Biochemist: How can a nanobody grip a surface where charged side chains, which prefer water, lie among oily and aromatic ones? That is the problem posed by this Asp23/Gls24 family envelope stress response protein from Actinomycetes.

The target is MPDTVVARIAARAAREALSRRGDGSPPRPGLGAPRATATVHNGSARLGVSLGLPYPVDIAGTCGEIRHYVADRVSYLTGMRVDTITVSVRRLVPDVSPRRGRVR

The starting nanobody, numbered sequentially along its chain, is EVQLVESGGGVVQPGGSLRLSCAASGFNLRFYAMYWYRQAAGIERELIARIRGLDNTYYVDSVKGRFTISRDNSENTMYLQMNSLRAEDTGLYYCAKGDYFNSRPEDFIWGQGTLVTVSS

Here is the predicted structure of the unmutated complex.
Amino acid sequence: MPDTVVARIAARAAREALSRRGDGSPPRPGLGAPRATATVHNGSARLGVSLGLPYPVDIAGTCGEIRHYVADRVSYLTGMRVDTITVSVRRLVPDVSPRRGRVR
Amino acid sequence: EVQLVESGGGVVQPGGSLRLSCAASGFNLRFYAMYWYRQAAGIERELIARIRGLDNTYYVDSVKGRFTISRDNSENTMYLQMNSLRAEDTGLYYCAKGDYFNSRPEDFIWGQGTLVTVSS
Repeated sequence: MPDTVVARIAARAAREALSRRGDGSPPRPGLGAPRATATVHNGSARLGVSLGLPYPVDIAGTCGEIRHYVADRVSYLTGMRVDTITVSVRRLVPDVSPRRGRVR
Repeated sequence: EVQLVESGGGVVQPGGSLRLSCAASGFNLRFYAMYWYRQAAGIERELIARIRGLDNTYYVDSVKGRFTISRDNSENTMYLQMNSLRAEDTGLYYCAKGDYFNSRPEDFIWGQGTLVTVSS
């Protein structure tokens, strides 16, 4: 499977993790689309993901959850083992959307 | 079609145990935040527990140490193990599917509920 295909899957998974519905809807305004890179070798992948996050947020915790979600999703869809994944936050964007009874 | 079916409710004495199940179809529950809520008579539904990711769990204080949320991804089923049950745990228990990070209840998909009665 080409590196570019795996990278596209990883970027889509990151977008899903950030979306309200988990259905691949566009990211929240101002965050920009997640970007991803992939290096595929012998059934294994090394991934890089660059994204924006809304704030206030637990950045370290959220990045950890995104790392797990993207690695798990890519592994499920491609059948590859994800050897490494790096998540980089390129910007923080104020969350100005109204909140409606969020649950933890 | 996305569906959630709860089971395992019943009548139990105080101090007893029950295990609730939530069978999911139409989606892979491993990729979503999954919830248990309960509703006692005359009260709004209340959040009991959530699971997502690599067993990232949350419990409301009133059930910590007594209830355990878990899932079996191969069976596409979520569970709630309820121990040391009390009369105030009586109610209709719902499972729900939310988005991974967006936890707005108005966007959830809900099951039909399973009744738990704790009676002395």

Structural biologist: Every structure and binding outcome here is computed, not measured.

Biochemist: Does changing the binder's asparagine 56 to proline and asparagine 102 to glutamine strengthen binding? Asn56 in CDR2 hydrogen-bonds to target Glu65, and Asn102 in CDR3 to the backbone of target Arg20.

Structural biologist: No, predicted binding weakens sharply, and no reliable bound arrangement emerges. Proline cannot donate that hydrogen bond and may distort the loop, but either edit could be responsible. The starting design remains the current lead.

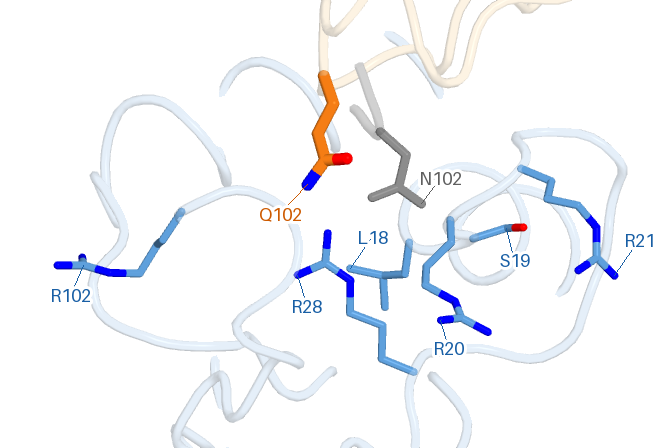
Asparagine 102 to glutamine, with the old side chain gray, the new one orange, and target residues including Arg20 blue. Here and below, any dashes link polar atoms that lie close in one sampled model; some don't hold up in repeat predictions, and the text doesn't count them.

Biochemist: What's the verdict on aspartate 99 to glutamate with tyrosine 100 to phenylalanine? These CDR3 residues rest against target Arg20 and Tyr69, respectively.

Structural biologist: Favorable: predicted binding is stronger, and both edits carry forward. Glu99 reaches target Arg21 as well as Arg20, while Phe100 stays on Tyr69. A longer acid may suit that basic loop, though the two contributions cannot be separated.

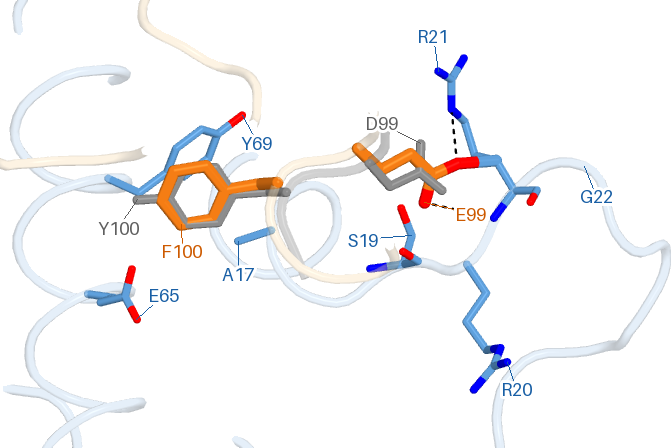
Aspartate 99 to glutamate and tyrosine 100 to phenylalanine, with target Arg20, Arg21 and Tyr69.

Biochemist: Is phenylalanine 31 to tryptophan with phenylalanine 101 to lysine better, worse or equivalent? Phe31 in CDR1 lies against target Tyr69, Asp72, Arg73 and Tyr76, and Phe101 in CDR3 against Ala17, Glu65 and Ile66.

Structural biologist: A far worse binder is predicted, with no dependable placement. Tryptophan may be too bulky, or lysine's charge may be costly to bury beside target Ile66.

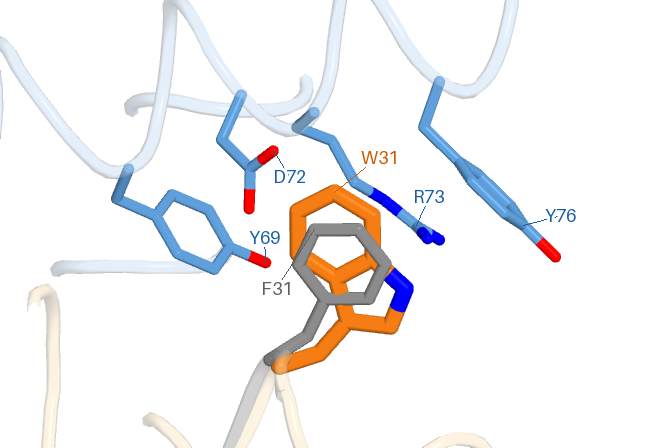
Phenylalanine 31 to tryptophan, overlaid on the earlier complex, with target Tyr69 and Tyr76.

Biochemist: Which way, if any, does arginine 104 to glutamate move binding? This CDR3 arginine leans on target Asp23.

Structural biologist: Upward in the predictions, so this variant becomes the current lead. Glu104 only grazes target Arg20, and binder Glu99 gains target Gly22. Binder Arg50 and Tyr58 lose contact with the target's own Arg104. With no new salt bridge, the benefit may be a better charge match to an arginine-rich target.

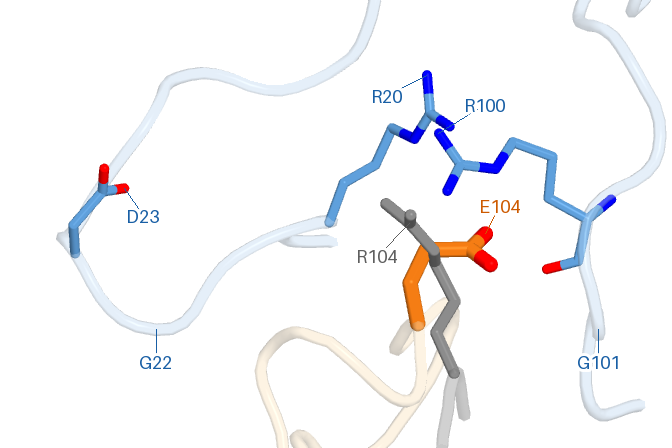
Arginine 104 to glutamate, with target Arg20, Gly22 and Asp23.

Biochemist: Arg30 in CDR1 forms a salt bridge with target Asp72. Does arginine 30 to serine hurt or help?

Structural biologist: It hurts predicted binding badly, leaving no convincing complex. Serine is short and neutral, so the lost salt bridge is the likely cause.

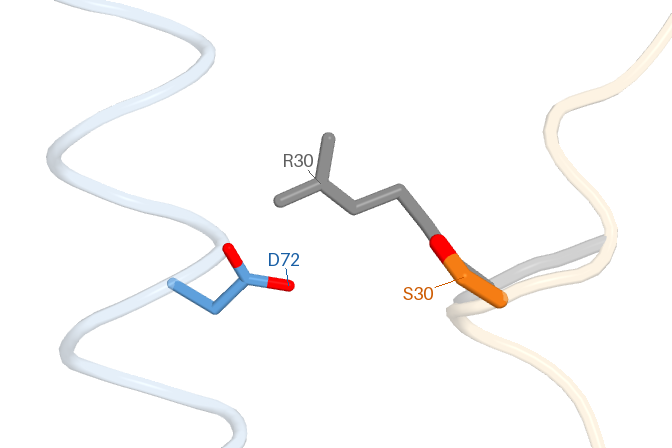
Arginine 30 to serine, overlaid on the earlier complex, with target Asp72.

Biochemist: Does asparagine 56 to tyrosine give stronger binding than the current lead? Asn56 both touches and hydrogen-bonds to target Glu65.

Structural biologist: No, modelled binding weakens. Tyr56 still touches Glu65 but makes no hydrogen bond, which suggests that a well-placed donor matters more here than bulk.

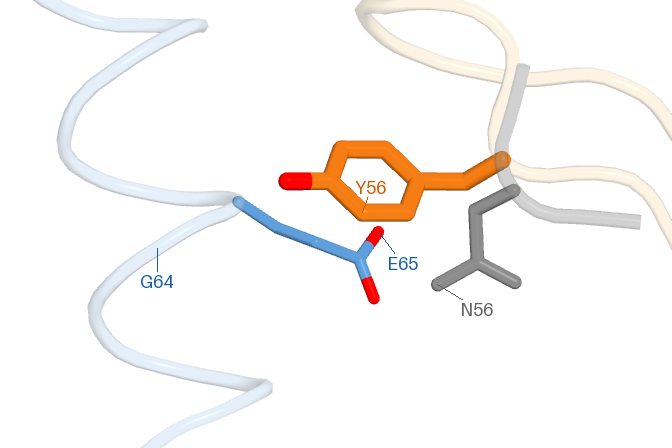
Asparagine 56 to tyrosine, with target Gly64 and Glu65.

Biochemist: What's the verdict on asparagine 102 to serine with serine 103 to aspartate? Asn102 sits against target Arg20, which its CDR3 neighbor Ser103 just brushes.

Structural biologist: Unfavorable: weaker binding is expected. Ser102 hardly reaches Arg20, and Asp103 finds no lasting partner. Reduced contact may explain this, though the pair doesn't reveal each edit's share.

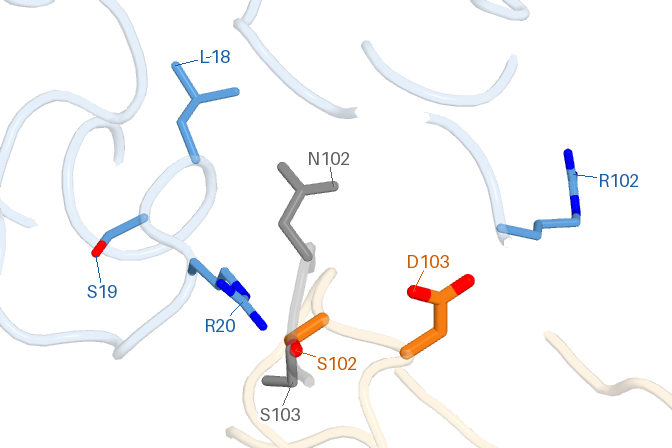
Asparagine 102 to serine and serine 103 to aspartate, with target Ser19 and Arg20.

Biochemist: How does phenylalanine 101 to leucine rate: better, worse or equivalent? The ring now contacts target Ala17, Leu18, Thr62, Glu65 and Ile66.

Structural biologist: Better, by prediction, and the edit is kept. Leu101 touches only Glu65 and Ile66, so contacts alone don't explain the gain. Perhaps a smaller hydrophobic residue lets CDR3 settle more comfortably.

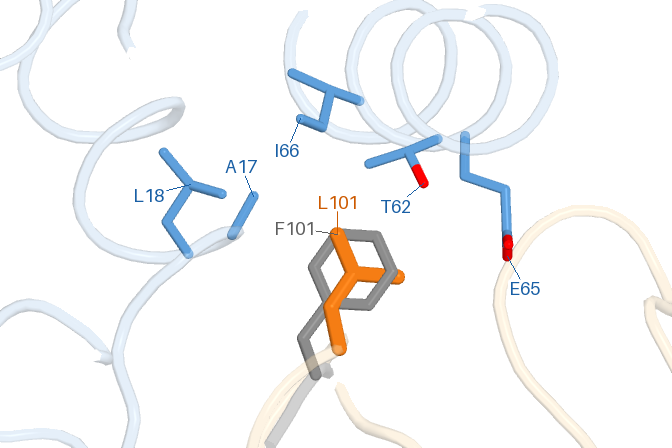
Phenylalanine 101 to leucine, with target Ala17, Leu18, Glu65 and Ile66.

Biochemist: In what direction does asparagine 102 to serine alone move binding? In the current lead, Asn102 hydrogen-bonds to the backbone of target Leu18 and rests on Pro27.

Structural biologist: Steeply downward, as computed. Ser102 merely skims target Ser19 and Arg20, and binder Asp107 loses its salt bridge with target Arg21. Serine seems too short to hold this loop in place.

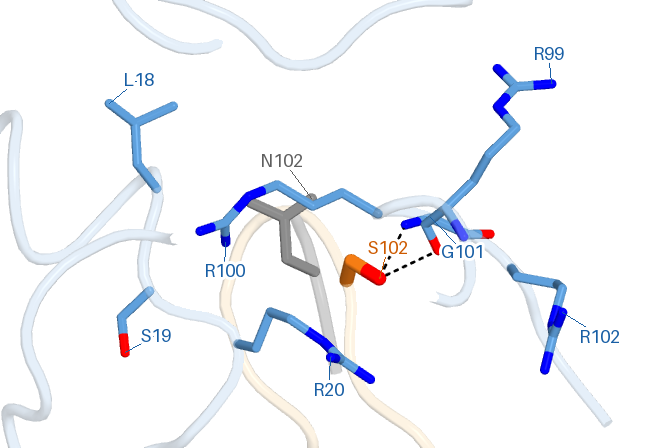
Asparagine 102 to serine, with target Leu18, Ser19 and Arg20.

Biochemist: Does phenylalanine 31 to glutamate hurt or help? Phe31 still lies along the target helix at Tyr69, Asp72, Arg73 and Tyr76.

Structural biologist: It greatly hurts predicted binding, and the binder's position becomes uncertain. Glutamate gives up the aromatic face and may be repelled by target Asp72.

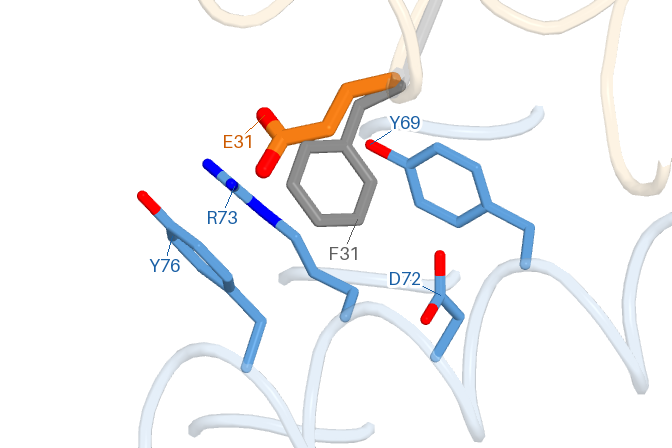
Phenylalanine 31 to glutamate, overlaid on the earlier complex, with target Asp72 and Arg73.

Biochemist: Does asparagine 102 to tyrosine strengthen binding? It replaces the residue that meets target Pro27 and the Leu18 backbone.

Structural biologist: Yes, stronger binding is predicted, making this the current lead. The hydrogen bond goes, but Tyr102 nestles against target Leu18, Pro27 and Pro54. Covering those nonpolar side chains with a broad ring probably more than repays the loss.

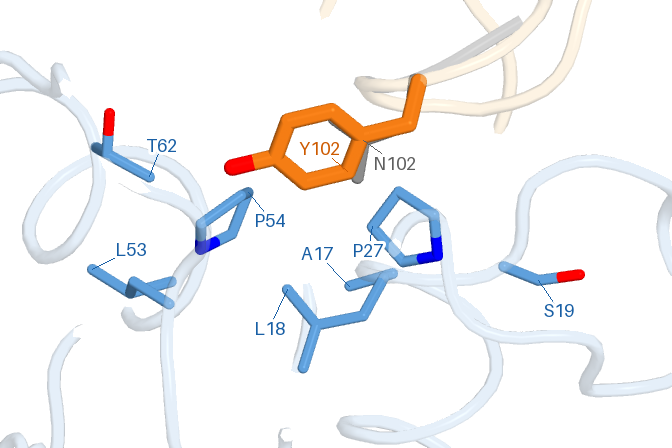
Asparagine 102 to tyrosine, with target Leu18, Pro27 and Pro54.

Biochemist: What's the verdict on tyrosine 102 to glycine, at that same leucine and proline patch?

Structural biologist: Very unfavorable: computed binding is much weaker. Gly102 only brushes target Ser19, Arg20 and Arg102. Binder Leu101 gains target Ala17 and Glu65, but binder Asp107 loses its bridge to Arg21. Glycine presumably leaves the patch uncovered and loosens the loop.

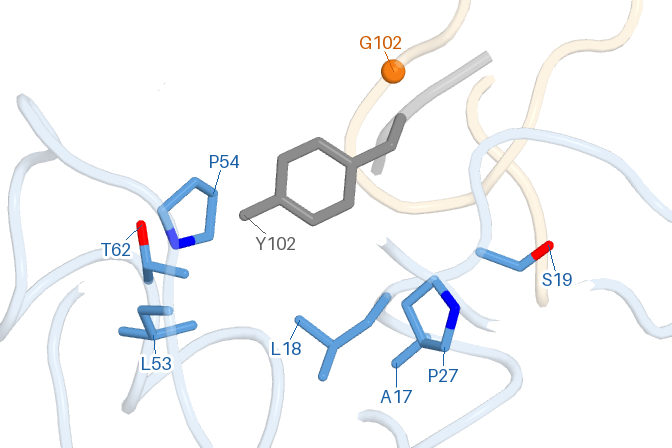
Tyrosine 102 to glycine, with target Leu18, Pro27 and Pro54.

Biochemist: With the ring again starting on target Leu18, Pro27 and Pro54, is tyrosine 102 to glutamine better, worse or equivalent?

Structural biologist: Far worse, as modelled. Gln102 instead touches target Arg20 and hydrogen-bonds to Arg28. Binder Leu101 gains target Glu65, while binder Asp107 no longer lies against Arg21. The new polar contact apparently cannot replace the ring's packing.

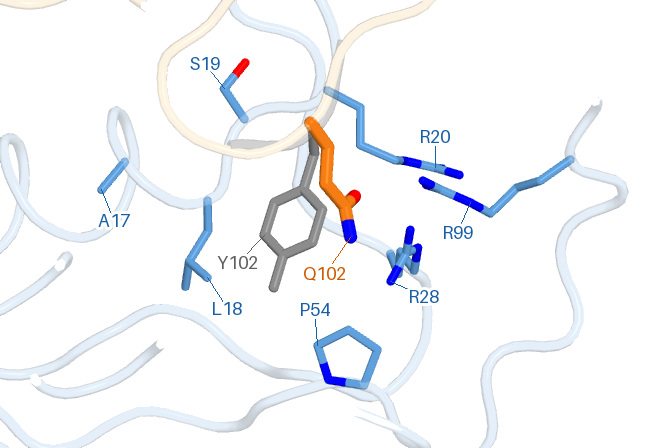
Tyrosine 102 to glutamine, with target Leu18, Arg20 and Arg28.

Biochemist: Which way does phenylalanine 31 to tyrosine move binding? It adds a hydroxyl to the ring lying among target Tyr69, Asp72, Arg73 and Tyr76.

Structural biologist: Sharply downward in the predictions, with no trustworthy complex to inspect. The site may lack either room or a partner for the hydroxyl.

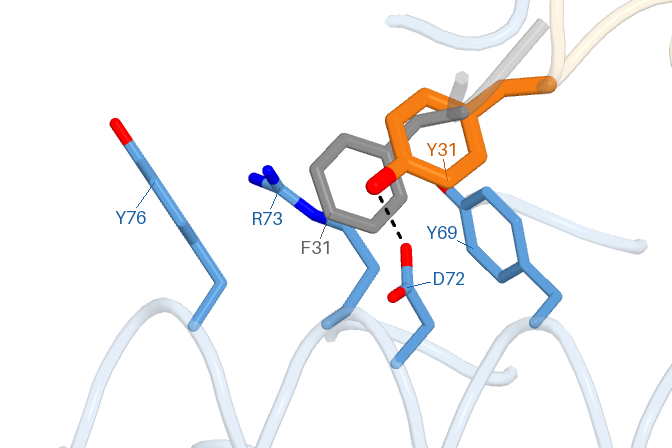
Phenylalanine 31 to tyrosine, overlaid on the earlier complex, with target Tyr69 and Tyr76.

Biochemist: Does tyrosine 102 to arginine hurt or help, given that Tyr102 covers target Leu18, Pro27 and Pro54?

Structural biologist: It hurts expected binding severely. Binder Arg102 forms a salt bridge with target Asp95 but comes close to the positive Arg20. Binder Leu101 and Glu104 pick up target Glu65 and Arg100, respectively. Repulsion and lost nonpolar packing probably outweigh these additions.

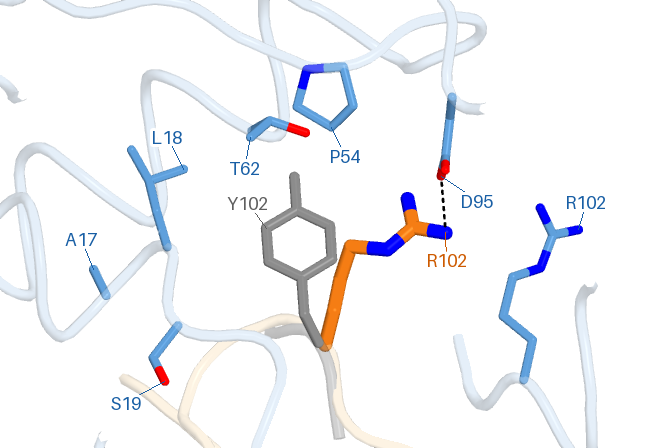
Tyrosine 102 to arginine, with target Leu18, Pro54 and Asp95.

Biochemist: Do phenylalanine 31 to valine and leucine 101 to glutamine together strengthen binding? Phe31 occupies its site between target Tyr69 and Tyr76, and Leu101 touches target Ile66.

Structural biologist: No, predicted binding is far weaker, with no settled arrangement. Valine may underfill the ring's site, and glutamine may be too polar for Ile66; either could account for it.

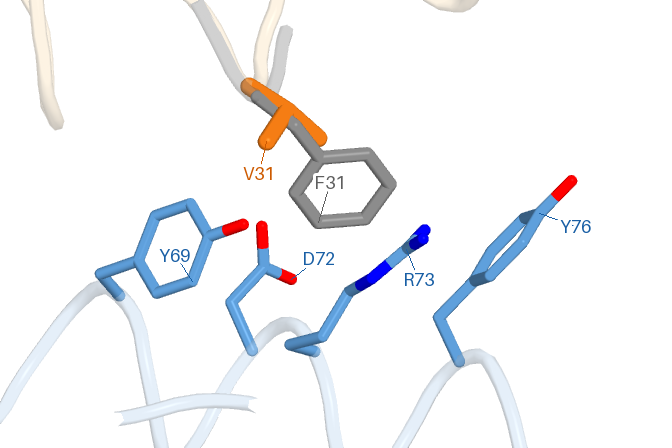
Phenylalanine 31 to valine, overlaid on the earlier complex, with target Tyr69 and Tyr76.

Biochemist: What's the verdict on arginine 52 to histidine with glycine 53 to histidine? In CDR2, Arg52 forms a salt bridge with target Glu65, and Gly53 lightly touches target His68.

Structural biologist: Strongly unfavorable: modelled binding drops, and no clear bound position remains. Histidine, shorter than arginine and mostly neutral, probably forfeits the bridge, while a ring at 53 may crowd the target helix. Neither effect is isolated.

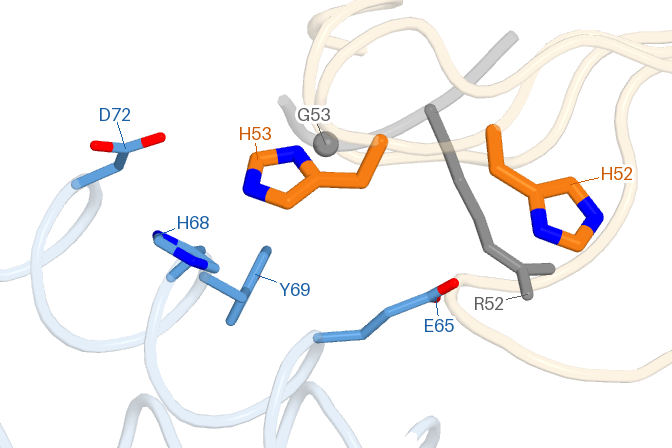
Arginine 52 to histidine and glycine 53 to histidine, with target Glu65 and His68.

Biochemist: Which design is best overall?

Structural biologist: The one carrying Glu99, Phe100, Leu101, Tyr102 and Glu104, all in CDR3. It is predicted to bind far better than the start, with a confidently modelled interface.

Its sequence is EVQLVESGGGVVQPGGSLRLSCAASGFNLRFYAMYWYRQAAGIERELIARIRGLDNTYYVDSVKGRFTISRDNSENTMYLQMNSLRAEDTGLYYCAKGEFLYSEPEDFIWGQGTLVTVSS

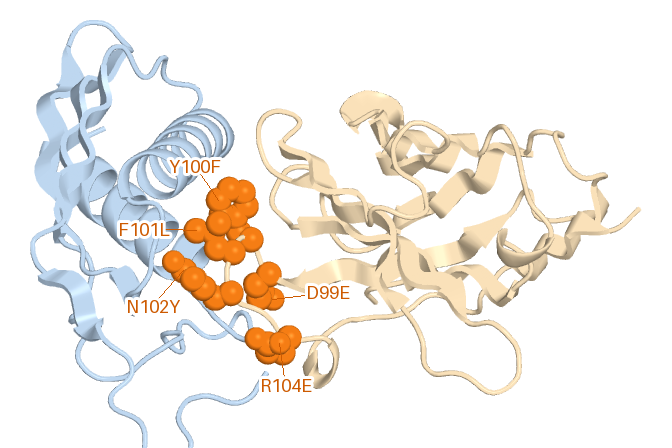
The whole final complex, with the target pale blue, the binder pale orange, and side chains that differ from the start as orange spheres.

Biochemist: So what does this target want from a binder?

Structural biologist: Along the target's helix, the predictions favor binder Arg30 paired with Asp72, and binder Arg52 and Asn56 offering a positive charge and a hydrogen bond to Glu65. They favor plain phenylalanine at binder position 31, where even tyrosine is costly.

In CDR3, they favor nonpolar packing: Phe100 against target Ala17, Glu65 and Tyr69, Leu101 on target Ile66, and Tyr102 across target Leu18, Pro27 and Pro54. Near the target's Arg20 and Arg21 they favor acids, namely binder Glu99, Glu104 and the salt-bridging Asp107. The evidence for Glu99 and Phe100 is joint, and that for Asp107 rests on contacts alone.

They argue against giving up the helix's salt bridges or the hydrogen bond at binder position 56, putting polar groups at 31, and replacing the ring at 102 with a small, flexible polar or positively charged residue.